User: The target is an arrestin-like N-terminal domain-containing protein from Planctomycetota.

Target sequence: MIRLIGLQPTYMPGDSLEFEYRVANVDRGSIVAVECSVCWITEGKGTEDLGVHFFQRLAGDSLAAIDWSIAQKISCPLPVSPLSYEGQLLKISWCVRARFFLNDGTELMAQQPFYLGTVTREI

Starting binder: MKRNYPFISEEEFEELLESYKEELSLEEAEQLKREARLVMKQMPPHQRNYLEVILGVLEVYEEEQ

A model of the two together, with the target as the first chain:
Amino acid sequence: MIRLIGLQPTYMPGDSLEFEYRVANVDRGSIVAVECSVCWITEGKGTEDLGVHFFQRLAGDSLAAIDWSIAQKISCPLPVSPLSYEGQLLKISWCVRARFFLNDGTELMAQQPFYLGTVTREI
Amino acid sequence: MKRNYPFISEEEFEELLESYKEELSLEEAEQLKREARLVMKQMPPHQRNYLEVILGVLEVYEEEQ
């Protein structure tokens, strides 16, 4: 099971997106690759498009050096565009993804959506 | 008239056109165009490719109605 920790539901352009990921109930020796991404999806009825803002892949020696007893930290600055959009027919959605590829060919994935916009939220 | 879309195949363009013929009314097509244009204003040109394809497909869809 993959857990994403520390993500907020909303961010403003230029914020630093910081989160951690960890895995439980997985044979750690079976992990052959890990991918982590921050991306946005445009959906325009009948099709979709993926934009990748941040991407990290760990495999081989990089992966072997990971201590999975510790949450893995990611920090990246968020861009000024594209903003999240929720129209009647068009949608732009941001999310974080963490993907674990196992040696038996299975894939585990966690995904957490977030909103990127210029509207200031006051507390 | 179809624009030059080097990042999408003619097959992909036609598949999207057929999807719109099955799922959109003319009113919905106009709304999708308005939303695509609105969103494109907040994007730099290099992020607009997908939305430009949508607009191009919608123009062909409307011509064939």

Expert: All structures and binding effects here are computed predictions, not measurements.

User: The first trial swaps binder Leu32 to Trp and Pro44 to Thr. What happens?

Expert: Leu32 rests on target Leu89 and Leu90, while Pro44 grazes target Ser81. Predicted binding is far weaker than for the start, which remains the running best. No reliable bound structure emerges; tryptophan may be too bulky, but either swap could be responsible.

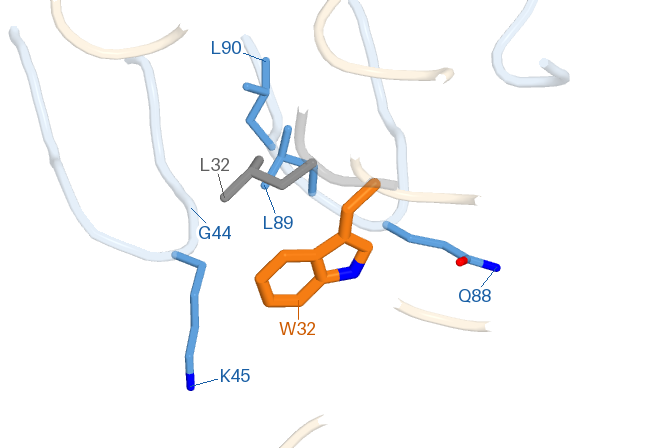
Leu32 to Trp beside target Leu89 and Leu90, with the old side chain gray, the new orange and the target blue. Throughout, dashed lines are the polar contacts of just the one model drawn; the text counts only contacts that most of the models share.

User: What about Glu28 to Lys with Tyr50 to Phe?

Expert: Glu28 brushes target Leu89. Tyr50 lies against target Thr42 and Thr47 through Asp49, hydrogen-bonding to the backbone of Gly44, Thr47 and Glu48. The variant is a much poorer predicted binder, with uncertain placement. Phenylalanine lacks tyrosine's hydroxyl, a plausible cost, though the charge reversal may also matter.

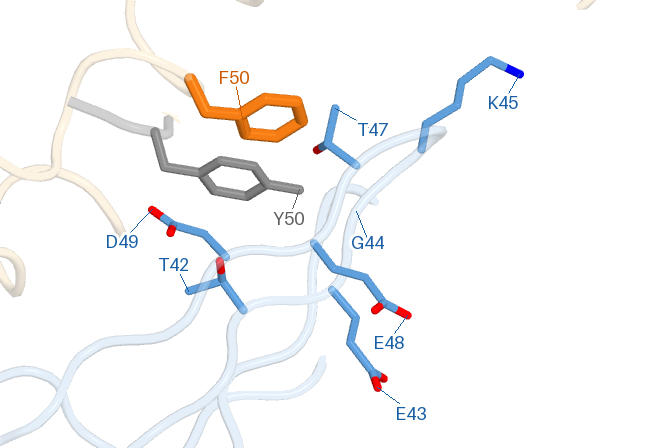
Tyr50 to Phe near target Gly44, Thr47 and Glu48.

User: And Glu35 to Val with Val39 to Ala?

Expert: Glu35 hydrogen-bonds to the target backbone at Gln88, Leu89 and Leu90, and Val39 touches target Tyr85, Leu90 and Ile92. Predicted binding is far weaker, with no dependable pose. Valine's side chain cannot accept hydrogen bonds, so an anchor is probably lost.

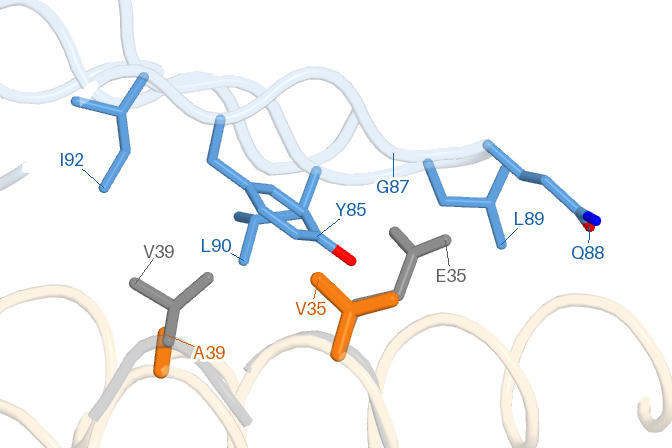
Glu35 to Val and Val39 to Ala, overlaid on the earlier pose near target Tyr85 and Leu90.

User: How do Leu16 to Tyr, Gln42 to Asp and Tyr50 to Trp fare?

Expert: Leu16 and Tyr50 both touch target Thr47, while Gln42 contacts target Pro82 and bonds to the Leu83 backbone. This is a far poorer predicted binder. It shifts: Tyr16 meets target Gly46, Asp42 skims target Ser81 and Pro82, and Trp50 sits on target Leu90, where binder Glu35 loses its packing. The larger ring may not fit tyrosine's site.

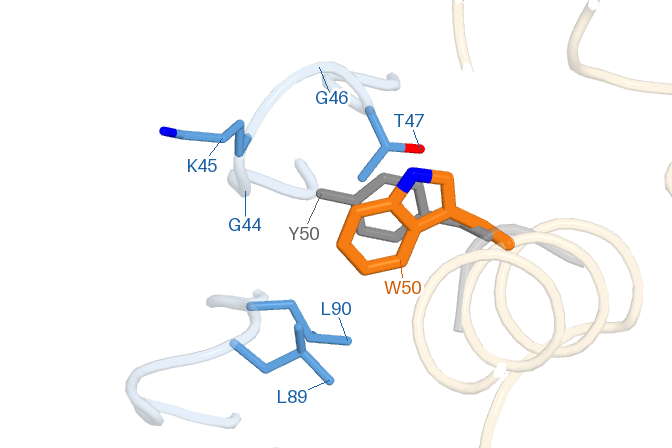
Tyr50 to Trp near target Thr47 and Leu90, with the old binder overlaid on the new pose.

User: What follows from Glu35 to His and Val39 to Trp?

Expert: Both original residues contact target Tyr85 and Leu90. Predicted binding is much weaker, and the binder cannot be placed reliably. Two rings may crowd this loop, and histidine is an unlikely substitute for a carboxylate.

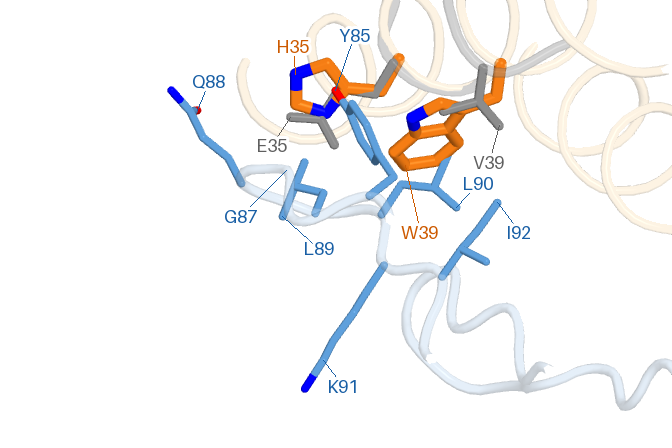
Glu35 to His and Val39 to Trp, overlaid on the earlier pose beside target Tyr85, Leu90 and Ile92.

User: What about Leu16 to Val with Gln47 to Trp?

Expert: Leu16 leans on target Thr47, and Gln47 hydrogen-bonds to both backbone and side chain of target Ser81. The pair makes a far poorer predicted binder without a trustworthy pose. Losing glutamine's amide could explain this, as could valine's shorter reach.

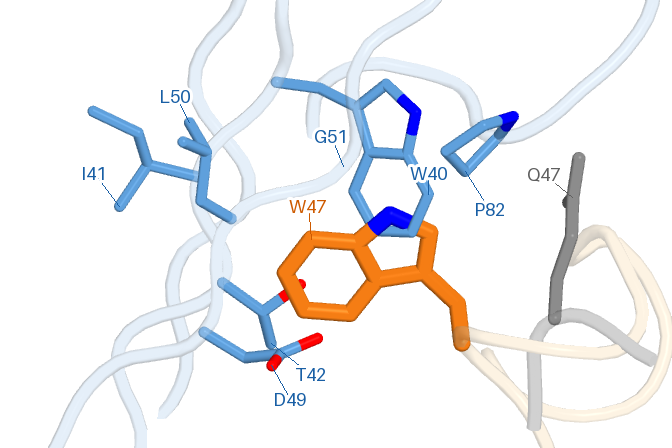
Gln47 to Trp, overlaid on the earlier pose near target Trp40 and Pro82.

User: And Glu23 to Gln, Glu35 to Gln and Tyr50 to Lys?

Expert: Glu23 forms a salt bridge with target Lys45, while Glu35 and Tyr50 hold the target backbone. Predicted binding is far weaker. The salt bridge disappears, Gln35 bonds to target Leu89 and Leu90 but no longer Gln88, and Lys50 keeps only target Thr47 packing and the Glu48 backbone bond. These partial losses probably add up.

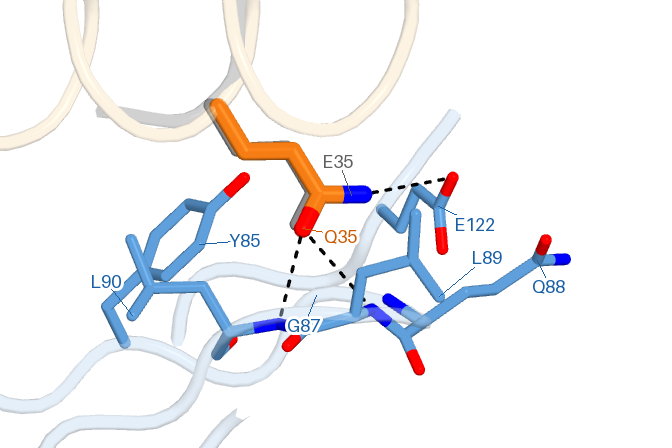
Glu35 to Gln beside target Gln88, Leu89 and Leu90.

User: Suppose the swaps are Leu16 to Val, Glu35 to Asp and Tyr50 to Glu?

Expert: Leu16 and Tyr50 meet target Thr47, and Glu35 reaches the target's Gln88 to Leu90 loop. The result is a much poorer predicted binder whose contacts are uncertain. Aspartate may be too short, and Glu50 could be repelled by target Glu48 and Asp49.

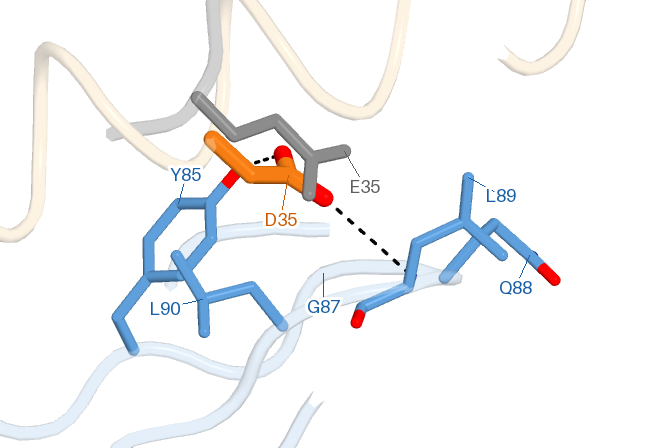
Glu35 to Asp near target Gln88, Leu89 and Leu90.

User: What do Leu24 to Phe and Gln42 to Phe do?

Expert: Leu24 touches target Lys45, and Gln42 lies against target Pro82 and Leu83. Predicted binding is weaker. Phe24 still meets that lysine, but Phe42 only grazes target Ser81. The lost packing and hydrogen bond to target Leu83 are the likely cost.

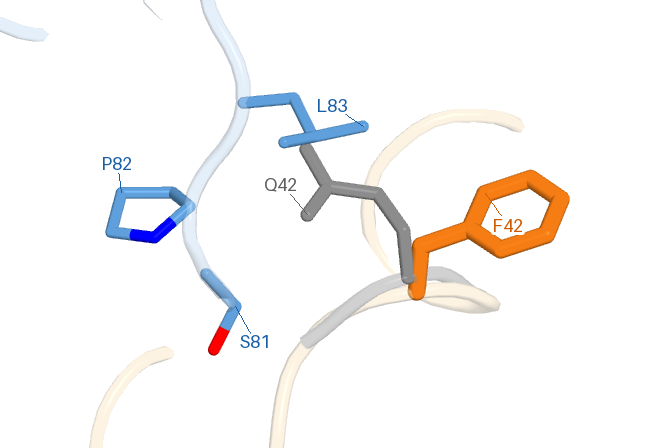
Gln42 to Phe beside target Ser81, Pro82 and Leu83.

User: How about Val39 to Tyr, Gln42 to Ile and Gln47 to Thr?

Expert: Val39 sits among target Tyr85, Leu90 and Ile92, while the glutamines bond to target Leu83 and Ser81. Predicted binding is much weaker, and no convincing pose appears. Tyrosine may overfill the space, and neither isoleucine nor threonine offers glutamine's long polar reach.

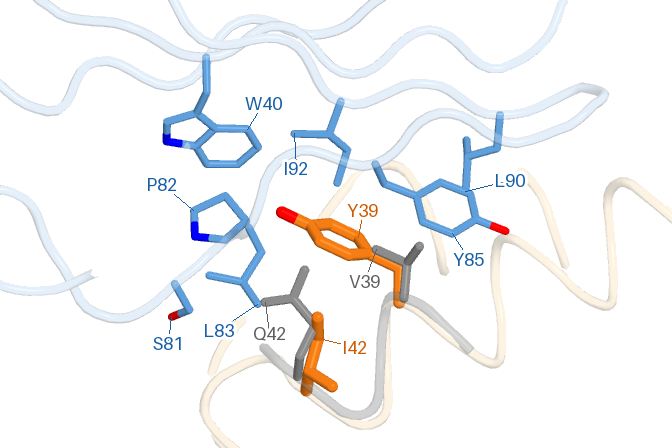
Val39 to Tyr and Gln42 to Ile, overlaid on the earlier pose near target Leu83, Tyr85 and Ile92.

User: And Glu23 to Asn with Glu35 to Ala?

Expert: Glu23 pairs with target Lys45, and Glu35 bonds to the target loop around Leu89. This is a far poorer predicted binder. Asn23 hardly reaches the lysine, Ala35 touches only target Leu90, and binder Leu38 loses its packing against target Tyr85. The missing backbone bonds and salt bridge are plausible causes.

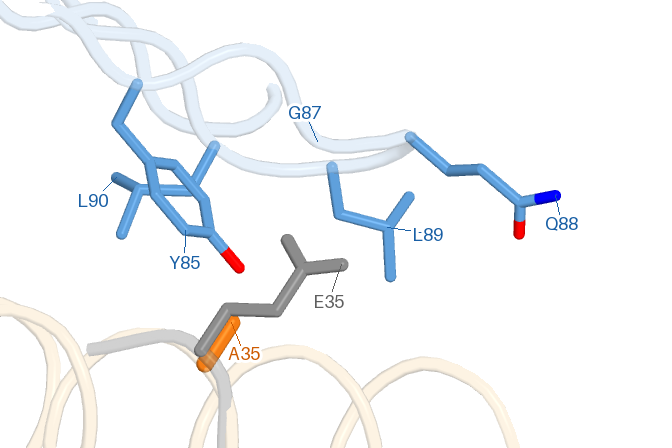
Glu35 to Ala beside target Tyr85, Leu89 and Leu90.

User: What comes of Leu24 to Ala, Glu28 to Arg and Glu35 to Lys?

Expert: Leu24 contacts target Lys45, Glu28 skims target Leu89, and Glu35 bonds to the surrounding backbone. Predicted binding is far weaker, with no reliable placement. Lysine donates hydrogen bonds where the loop seems to need an acceptor, though the other swaps may contribute.

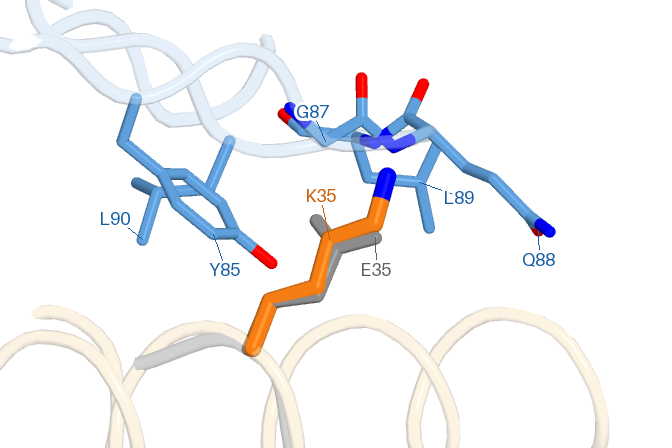
Glu35 to Lys, overlaid on the earlier pose near target Gln88, Leu89 and Leu90.

User: What about Leu32 to Gln with Glu35 to Asp?

Expert: Both original residues engage target Leu89 and Leu90. The variant is a much poorer predicted binder, and its pose is unresolved. Glutamine probably suits those leucines less well, while aspartate keeps the charge but may fall short of the backbone.

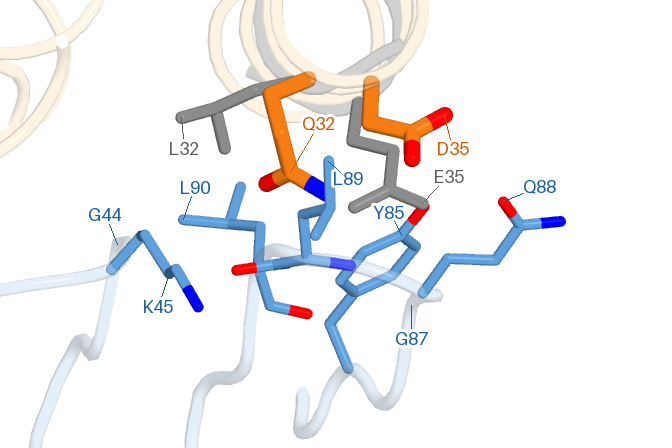
Glu35 to Asp and Leu32 to Gln, overlaid on the earlier pose beside target Leu89 and Leu90.

User: And Leu32 to Phe with Leu38 to Glu?

Expert: Leu32 rests on target Leu89 and Leu90, and Leu38 on target Tyr85. Predicted binding is stronger, so both swaps enter the running best. Phe32 keeps the leucines and also reaches target Gly44 and Lys45, while Glu38 retains the tyrosine contact and adds a hydrogen bond to it. A ring bridging two target loops may help, as may the new bond.

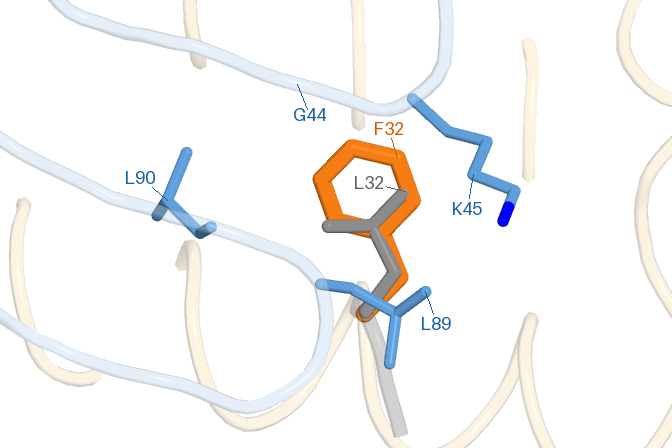
Leu32 to Phe among target Gly44, Lys45, Leu89 and Leu90.

User: On that design, what do Tyr5 to Phe, Gln42 to Asn and Pro44 to Ala do?

Expert: Tyr5 has no lasting target contact. Gln42 now bonds through its own backbone to target Ser81, which Pro44 brushes. The variant is a better predicted binder and becomes the running best. Contacts at the swapped positions stay the same, while binder Gln47 gains packing against target Ser81 and binder Glu38 loses packing against target Tyr85. These changes do not clearly explain the gain.

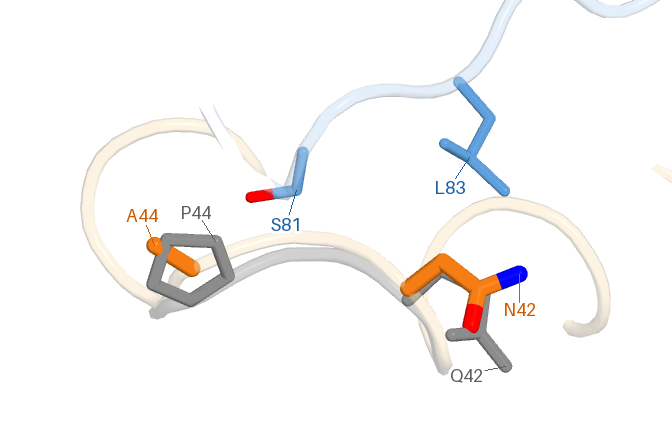
Gln42 to Asn and Pro44 to Ala near target Ser81 and Leu83.

User: How do Ser19 to Phe and Val39 to Ala fare?

Expert: Ser19 makes no consistent target contact, and Val39 touches target Tyr85, Leu90 and Ile92. Predicted binding is stronger than for the running best, and both swaps are kept. Phe19 covers target Lys45 and Gly46, while Ala39 retains only target Tyr85. Binder Tyr20 bonds to the target Lys45 backbone, binder Glu38 regains its packing, and binder Asn42 pairs backbone to backbone with target Leu83.

The added ring may supply the gain, or alanine may let the helix settle. Alanine's acceptance here also suggests that Glu35 to Val drives the loss in their earlier pairing, although the surrounding design differs.

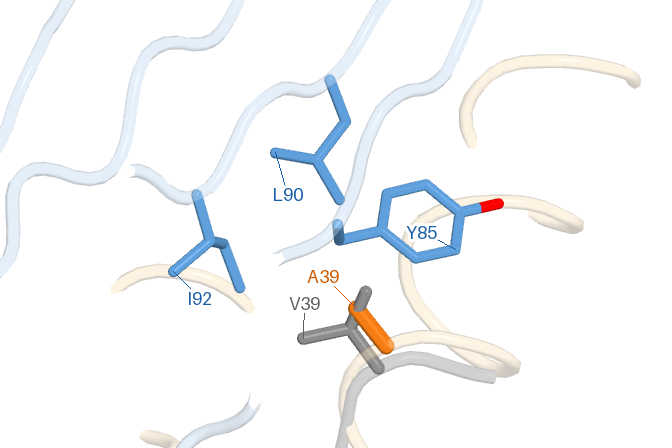
Val39 to Ala beside target Tyr85, Leu90 and Ile92.

User: Which design is best overall?

Expert: It combines Tyr5 to Phe, Ser19 to Phe, Leu32 to Phe, Leu38 to Glu, Val39 to Ala, Gln42 to Asn and Pro44 to Ala. It is a far better predicted binder than the start, with a confidently modelled interface.

Final binder: MKRNFPFISEEEFEELLEFYKEELSLEEAEQFKREAREAMKNMAPHQRNYLEVILGVLEVYEEEQ

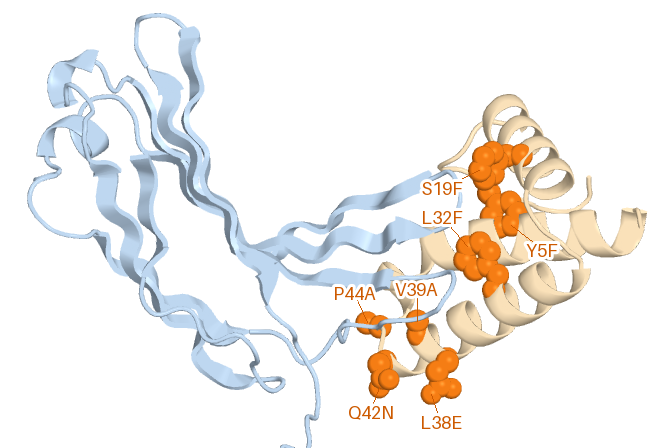
The whole final complex, with the target pale blue, the binder pale orange and the changed side chains as orange spheres.

User: What does this target want from a binder?

Expert: The predictions favor hydrogen bonds to the target backbone: binder Glu35 with target Gln88 through Leu90, binder Tyr50 with target Thr47 and Glu48, and binder Gln47 with target Ser81. Every variant replacing one of these has far weaker predicted binding, though no swap is tested alone.

Around them, the predictions favor phenylalanine at binder positions 19 and 32, against the target's Lys45 loop and, for Phe32, its Leu89 and Leu90. Glutamate at binder position 38 and a small side chain at 39 suit target Tyr85, and asparagine at 42 sits well beside target Leu83.

On the binder, they argue against shortening Glu35 or changing its charge, removing the hydroxyl or ring of Tyr50, losing the amide of Gln47, and placing large rings at 39 or 42.